A binding site made of prolines, alanines and a few charged residues poses an awkward chemical problem. It offers few large hydrophobic side chains to grip, its prolines cannot donate backbone hydrogen bonds, and its charges are costly to take out of water. A nanobody faces such a site on homogentisate 1,2-dioxygenase from Phenylobacterium sp., of which the sequence here may be a single domain. All the structures and outcomes that follow are computed, and none comes from an assay.

The target: MDRALLPGFSTWTAQTPLAAAVSAASLSQAQLTPGKSVVARLSPTADVDFAVPPEKPADPASHSGLFDVKIEQPGTYVVGLGAGAWIDVLKDGKALSSIGHDHGPACSTLRKMVEFPLQPGRYLLQVSGAPDAKLSILVTKRP

The starting nanobody: DVQLVESGGGLVQPGGSLRLSCAASESIAGIPNMAWYRQGPGEQRELVAVIFRQGGANYADSVKGRFTISRDNAKNMVYLLMSNLRPEDTAVYYCNRSRRKPWGQGTQVTVSS

Predicted complex (target, then binder):
């Protein structure tokens, strides 16, 4: 039940399908729009050509995917996931440090949130080690 | 598809070292991930290390700092250098690109005083 959503997650339940990329070459097909949630279709981790090694090891039989995110306004952004998976946000081939993480509200389908301070620009989002091929994702700016 | 043959296991005392080898029947240069797994007595197979096409690696917490995975794409080889071995490292070690069947025969590593 998503009866008590956090600020900035009002669109969590209005998900649309999105196929994740398996390499940087196909990122144009896997664009996340801040504020719009998706149900991502991931690929077997063994088939994903990560730009940098994920910080947390993922079994090659798990599911992973790559996404492009364009940031137009500076601020703190939250990457929210519907299951436990690792999140790396890259700028210019380098992983950024997060400034916070948490789990979603106990009675919600939001399972993980990771915060990043971002400037305008394009970012590569690596999601790794998901248990299933479908994964809900929302990137949203903190109010 | 690609045949993978593990070797280099053996009996070693605690604190010792071994280098495991994985020979591939075909080119591995285009394969994004190669991994080592292990299975101890009565246990499920667990991921030990992953090596990526670009040379970076990830390790299970239990082996981090003691094991080093590497790949030689020119020789179609993946290696696992194991240092400071402990009795709990005793297992059959397997090379695989994921948990795909069939598994190879594996190579037995036994750490015992």

Numbering is sequential along each chain and follows no antibody scheme. The site runs from target T45 to A61, starting with a short helical stretch and continuing as loop. Mutations are always in the nanobody, and each mutant is compared with the working design, the best so far.

What does G56E/N58D/R99L do? In CDR2, G56 grazes target P53, while N58 hydrogen-bonds to the backbone of target P54 and rests against P57. R99, in CDR3, has no steady partner.

Prediction: The combination is deleterious. The mutant cannot be placed on the target with confidence, so its contacts are unknown. Adding acids while removing an arginine may suit this somewhat acidic site poorly.

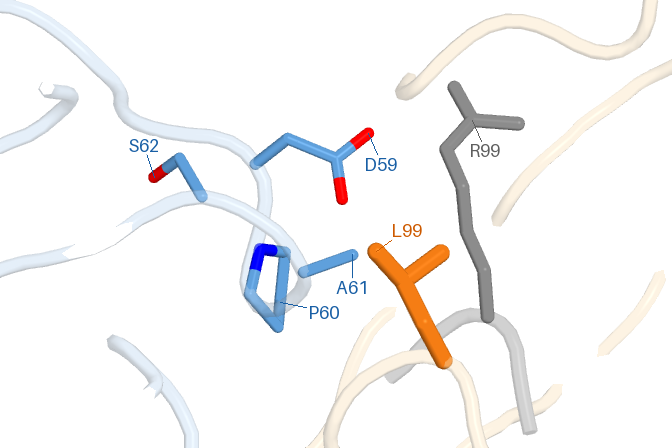
R99L near target D59, P60, A61 and S62, overlaid on the working design's pose, with the old side chain gray, the new one orange and target residues blue. Dashes in these pictures mark polar contacts in a single prediction; the text counts only contacts that most of the models share.

What about R53L? This CDR2 arginine forms a salt bridge with target D49.

Prediction: The mutant binds worse and has no reliable pose. Leucine cannot pair with a carboxylate, so the lost salt bridge is the likely cause.

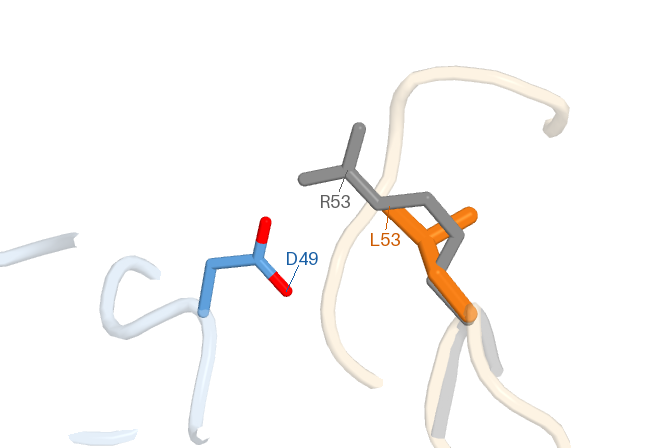
R53L beside target D49, overlaid on the working design's pose.

How does P32N/S98I/R99Y fare? P32, in CDR1, lies against target D49, and S98, in CDR3, against target A46. R99 is unengaged.

Prediction: These changes destabilize the complex, leaving its geometry uncertain. Losing proline may loosen CDR1, or isoleucine may crowd target A46, but the effects cannot be separated.

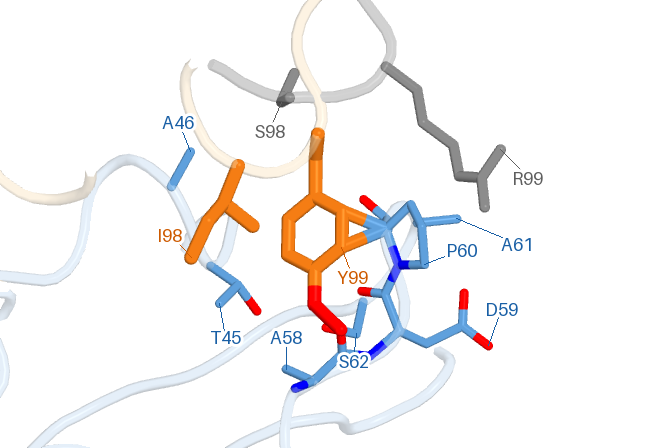
S98I and R99Y with target T45, A46 and A58 through S62.

What follows from P32Q/F52I/R97I? Besides replacing P32 at target D49, this alters F52 in CDR2, which packs against target F50, P53 and P54, and R97 in CDR3, which brushes target A46.

Prediction: Binding is worse, with no dependable model of the interface. Aromatic faces stack well on proline rings, so isoleucine may be a poor substitute at 52, although the other mutations could contribute.

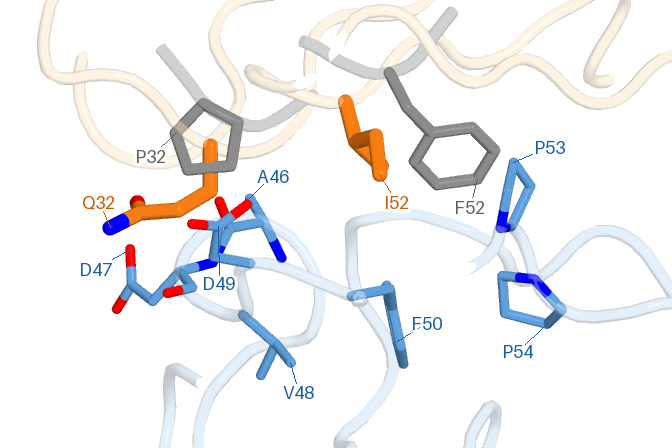
P32Q and F52I with target A46 through F50, P53 and P54.

And A29S/N58L/R99N? Neither A29, in CDR1, nor R99 holds the target steadily, whereas N58 engages target P54 and P57.

Prediction: The set is roughly neutral and is not kept. Leucine cannot make the hydrogen bond of N58, but with the pose unresolved there is no telling whether anything compensates.

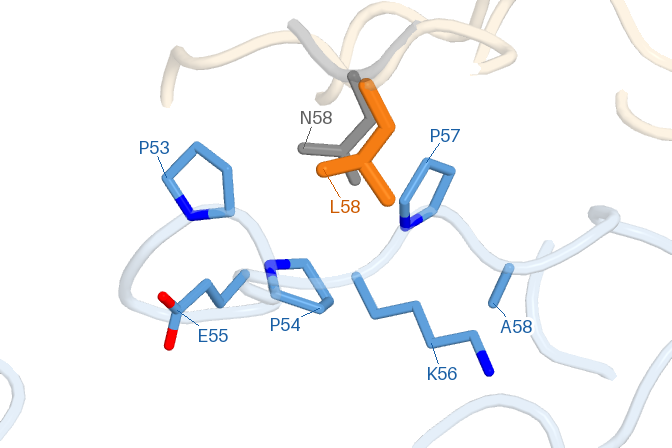
N58L near target P53 through A58, overlaid on the working design's pose.

What does R99L do alone? The arginine it replaces makes no lasting contact with the target.

Prediction: It is deleterious in this background, and no clear binding mode emerges. The contacts do not explain the loss.

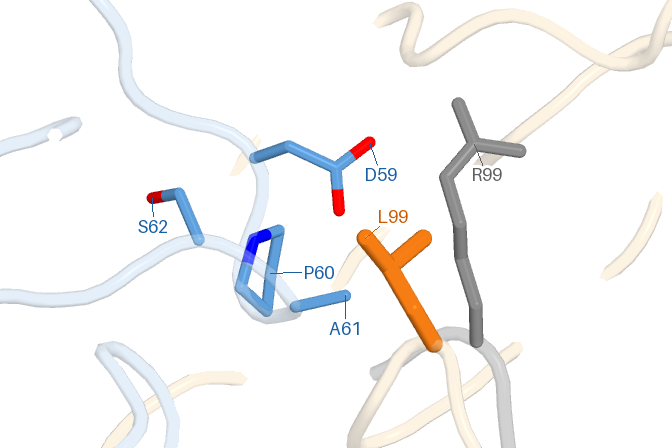
R99L near target D59 through S62, overlaid on the working design's pose.

What if CDR3 side chains shrink, as in S98G/R99S? S98 sits against target A46, and R99 has no regular partner.

Prediction: Binding is about the same, and the working design stays. G98 only skims target A46 and S99 remains unengaged, suggesting that neither original side chain is essential.

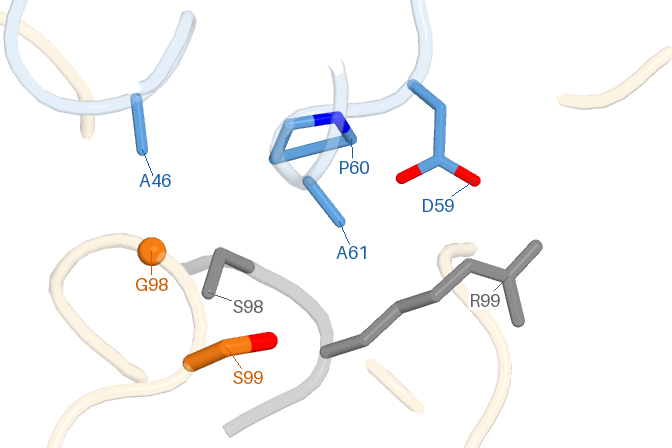
S98G and R99S with target A46, D59, P60 and A61.

How does N58D/R99Y compare? It replaces the amide that bonds to the backbone of target P54, along with the unpartnered arginine.

Prediction: The pair binds worse, without a trustworthy pose. Aspartate cannot donate a hydrogen bond as asparagine does, which may matter, though the tyrosine could also be responsible.

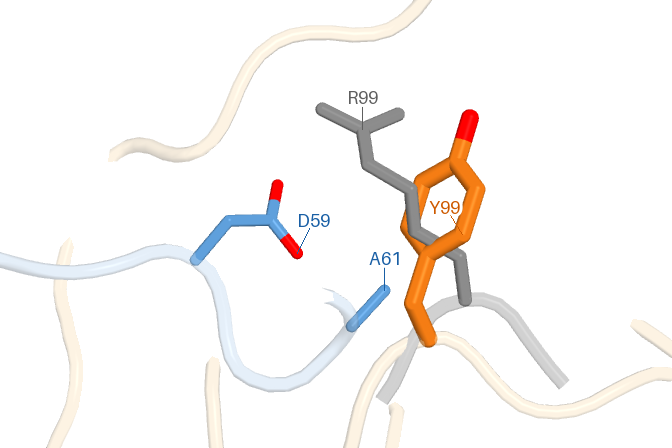
R99Y near target D59 and A61, overlaid on the working design's pose.

What happens with F52Y/N58L? Both positions face the proline-rich loop, F52 at target F50, P53 and P54, and N58 at target P54 and P57.

Prediction: Together they destabilize the complex, and the nanobody's placement is doubtful. Tyrosine keeps the ring while leucine gives up a hydrogen bond, but this mutant cannot assign the loss to either.

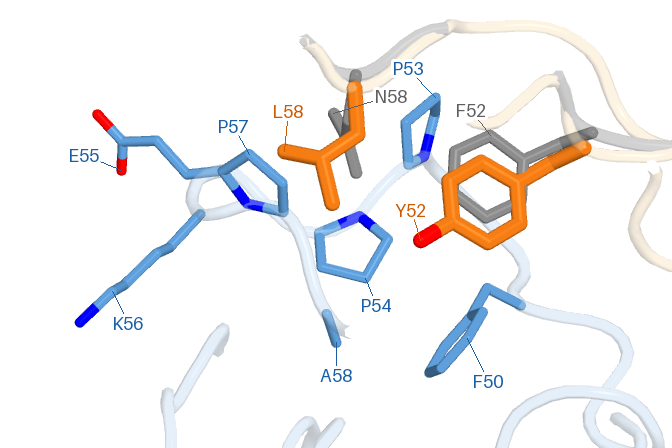
F52Y and N58L near target F50 and P53 through A58, overlaid on the working design's pose.

What comes of A35Y/R97K/R99L? A35, at the end of CDR1, has no steady contact, nor does R99, and R97 lightly touches target A46.

Prediction: This mutant binds far better and becomes the working design. Y35 packs against target A46, L99 meets target P60 and A61, and K97 still just brushes A46. The tyrosine plausibly fills space that alanine leaves empty. Since R99L alone is predicted to be deleterious, the gain appears to need one or both of its companions.

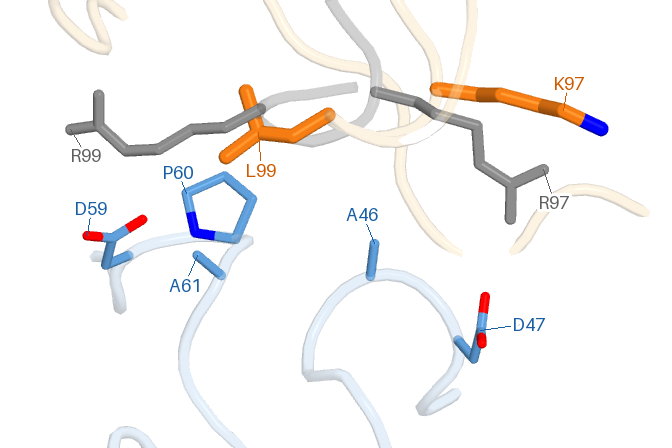
R97K and R99L with target A46, D47, D59, P60 and A61.

What is the effect of Y35A/F52L/Q54D? Y35 covers target A46, and F52 lies on target F50, P53 and P54. In this working design, Q54 of CDR2 hydrogen-bonds to the backbone of target F50 and A51.

Prediction: The combination is strongly deleterious, and no pose is convincing. It removes two aromatic rings and swaps a neutral amide for an acid, any of which could be costly.

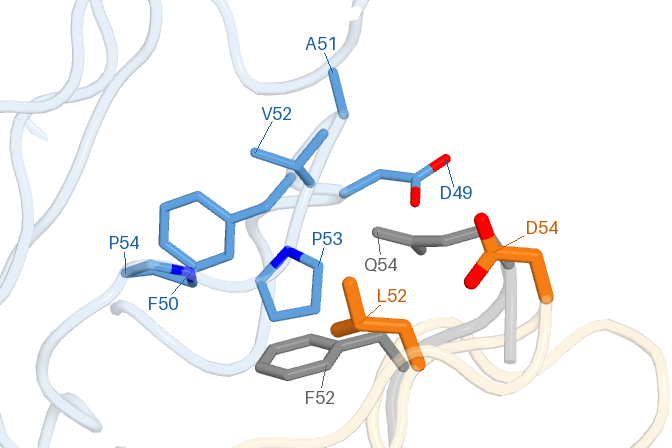
F52L and Q54D with target D49 through P54.

What does N33M do? N33, in CDR1, hydrogen-bonds to the backbone of target T45, A46 and V48, where the helix gives way to loop.

Prediction: Binding is far worse, and the complex no longer takes a well-defined form. Methionine is longer and has no amide, so it probably cannot satisfy those backbone groups.

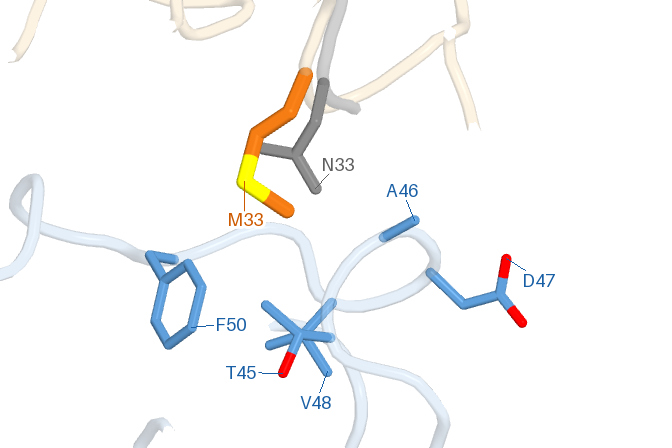
N33M with target T45 through V48 and F50.

And N33G/F52I? This changes both the asparagine bonded to target T45, A46 and V48 and the ring lying on target F50, P53 and P54.

Prediction: The pair greatly destabilizes the complex, whose arrangement becomes unclear. Glycine has no side chain to make those hydrogen bonds, which fits the methionine result, though F52I may add to the damage.

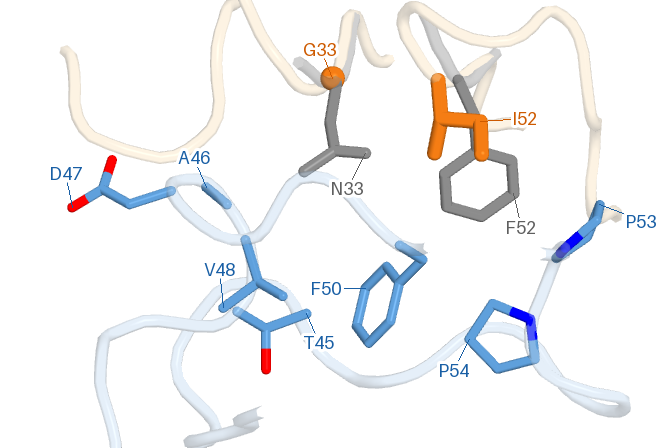
N33G and F52I near target T45 through V48, F50, P53 and P54, overlaid on the working design's pose.

How does F52Y fare by itself? The phenylalanine is nestled against target F50, P53 and P54.

Prediction: The mutation is beneficial and joins the working design. Y52 keeps the same partners, so the contacts do not explain the gain, though its more electron-rich ring may suit the prolines. The earlier predicted loss with F52Y/N58L may reflect N58L or the different background.

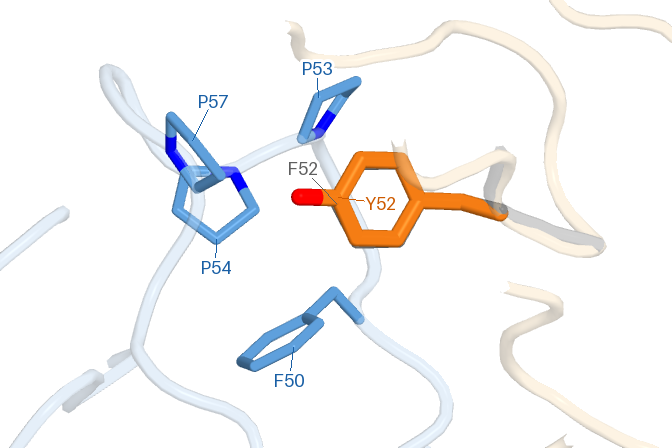
F52Y with target F50, P53, P54 and P57.

What about L99D/R100K in CDR3? L99 lies against target P60 and A61, and R100 forms a salt bridge with target D47.

Prediction: The mutant binds better, and both mutations are carried forward. D99 keeps the leucine's partners, while K100 has no steady contact. The contacts offer no reason for the improvement, but they suggest that this salt bridge is dispensable here and that position 99 need not be hydrophobic.

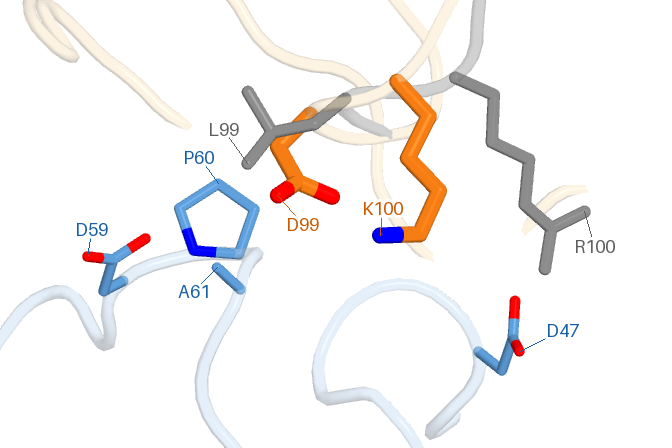
L99D and R100K with target D47, D59, P60 and A61.

What follows from N58L/Y59F/S98K? N58 bonds to the backbone of target P54 and packs against target K56 and P57. The nanobody's Y59 grazes target P57, and S98 now only skims target A46.

Prediction: The set is deleterious. L58 retains the packing but loses the hydrogen bond, while F59 and K98 remain marginal. The nanobody's D99 also comes close to target D59. The lost bond and this like-charge pairing are both plausible costs, although an earlier mutant containing N58L is predicted to be neutral.

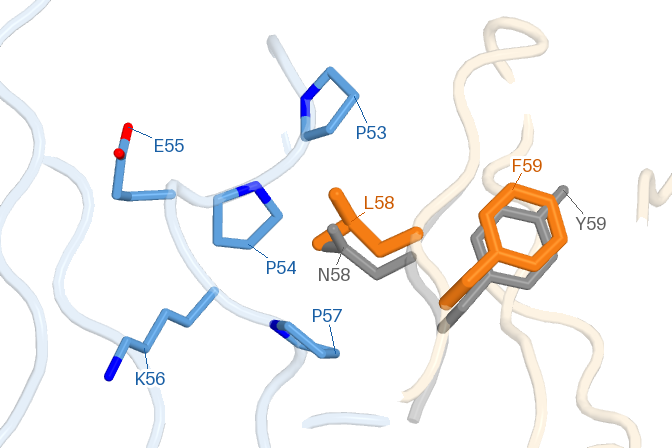
N58L and Y59F with target P53 through P57.

What does G56S do? This CDR2 glycine makes only glancing contact with target P53.

Prediction: It is neutral, and the glycine stays. S56 does pack against target P53, but an added contact need not bring a net gain.

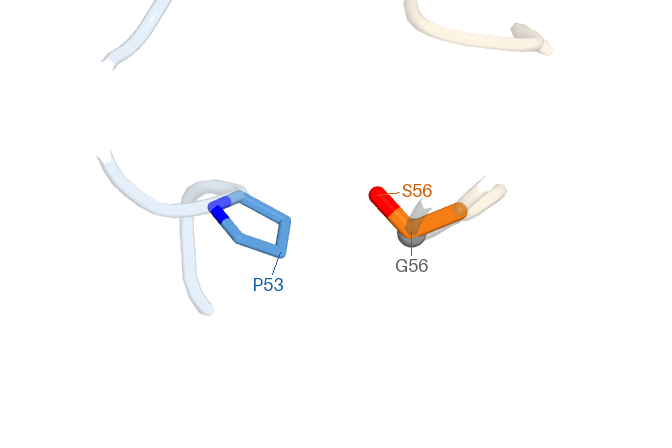
G56S beside target P53.

What happens with N33D? It puts an acid of nearly identical shape in place of the amide bonded to the backbone of target T45, A46 and V48.

Prediction: The mutant binds far worse and cannot be positioned reliably. Aspartate cannot donate hydrogen bonds to backbone carbonyls, and it brings negative charge near target D47. Together with the methionine and glycine mutants, this points to a need for the amide itself.

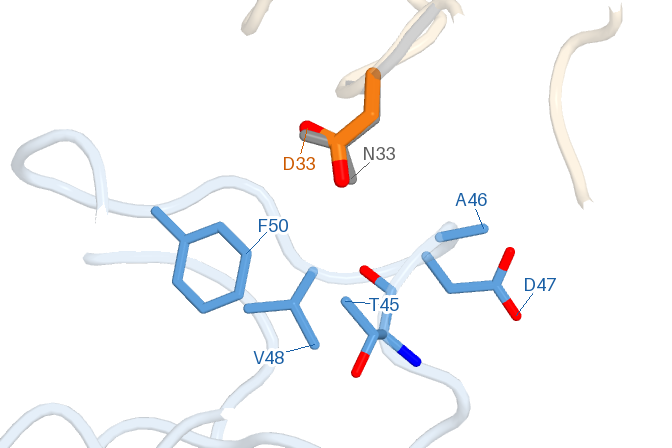
N33D near target T45 through V48 and F50, overlaid on the working design's pose.

The best design overall carries A35Y/F52Y/R97K/R99D/R100K. It is predicted to bind far better than the starting nanobody, and its interface is modelled with confidence.

Its sequence: DVQLVESGGGLVQPGGSLRLSCAASESIAGIPNMYWYRQGPGEQRELVAVIYRQGGANYADSVKGRFTISRDNAKNMVYLLMSNLRPEDTAVYYCNKSDKKPWGQGTQVTVSS

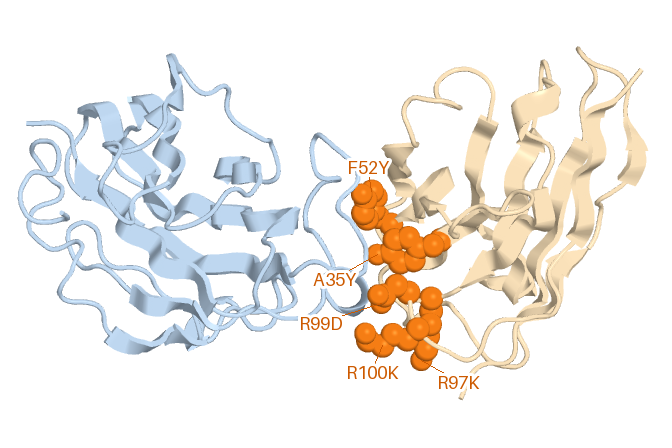
The final complex, with the target pale blue, the nanobody pale orange and the side chains that differ from the start as orange spheres.

For this target, the predictions favor a binder that hydrogen-bonds to exposed backbone and lays aromatic rings against prolines. The clearest preference is for asparagine at 33, bonded to target T45, A46 and V48. Position 52 favors an aromatic ring, tyrosine over phenylalanine, against target F50, P53 and P54. Position 53 favors arginine paired with target D49.

Other positions have less direct support, because they change only in combination. Y35 covers target A46 and P60, with the unchanged framework Y37 also against P60. P32 rests on target D47, V48 and D49, and N58 bonds to the backbone of target P54 while packing against K56 and P57. Position 99 meets target P60 and A61 as either leucine or aspartate, and position 100 can do without its salt bridge.

The predictions argue against replacing N33, even with aspartate, and against removing the charge at 53. More tentatively, they disfavor aliphatic side chains at 52, an acid at 58, and combinations that push D99 toward target D59.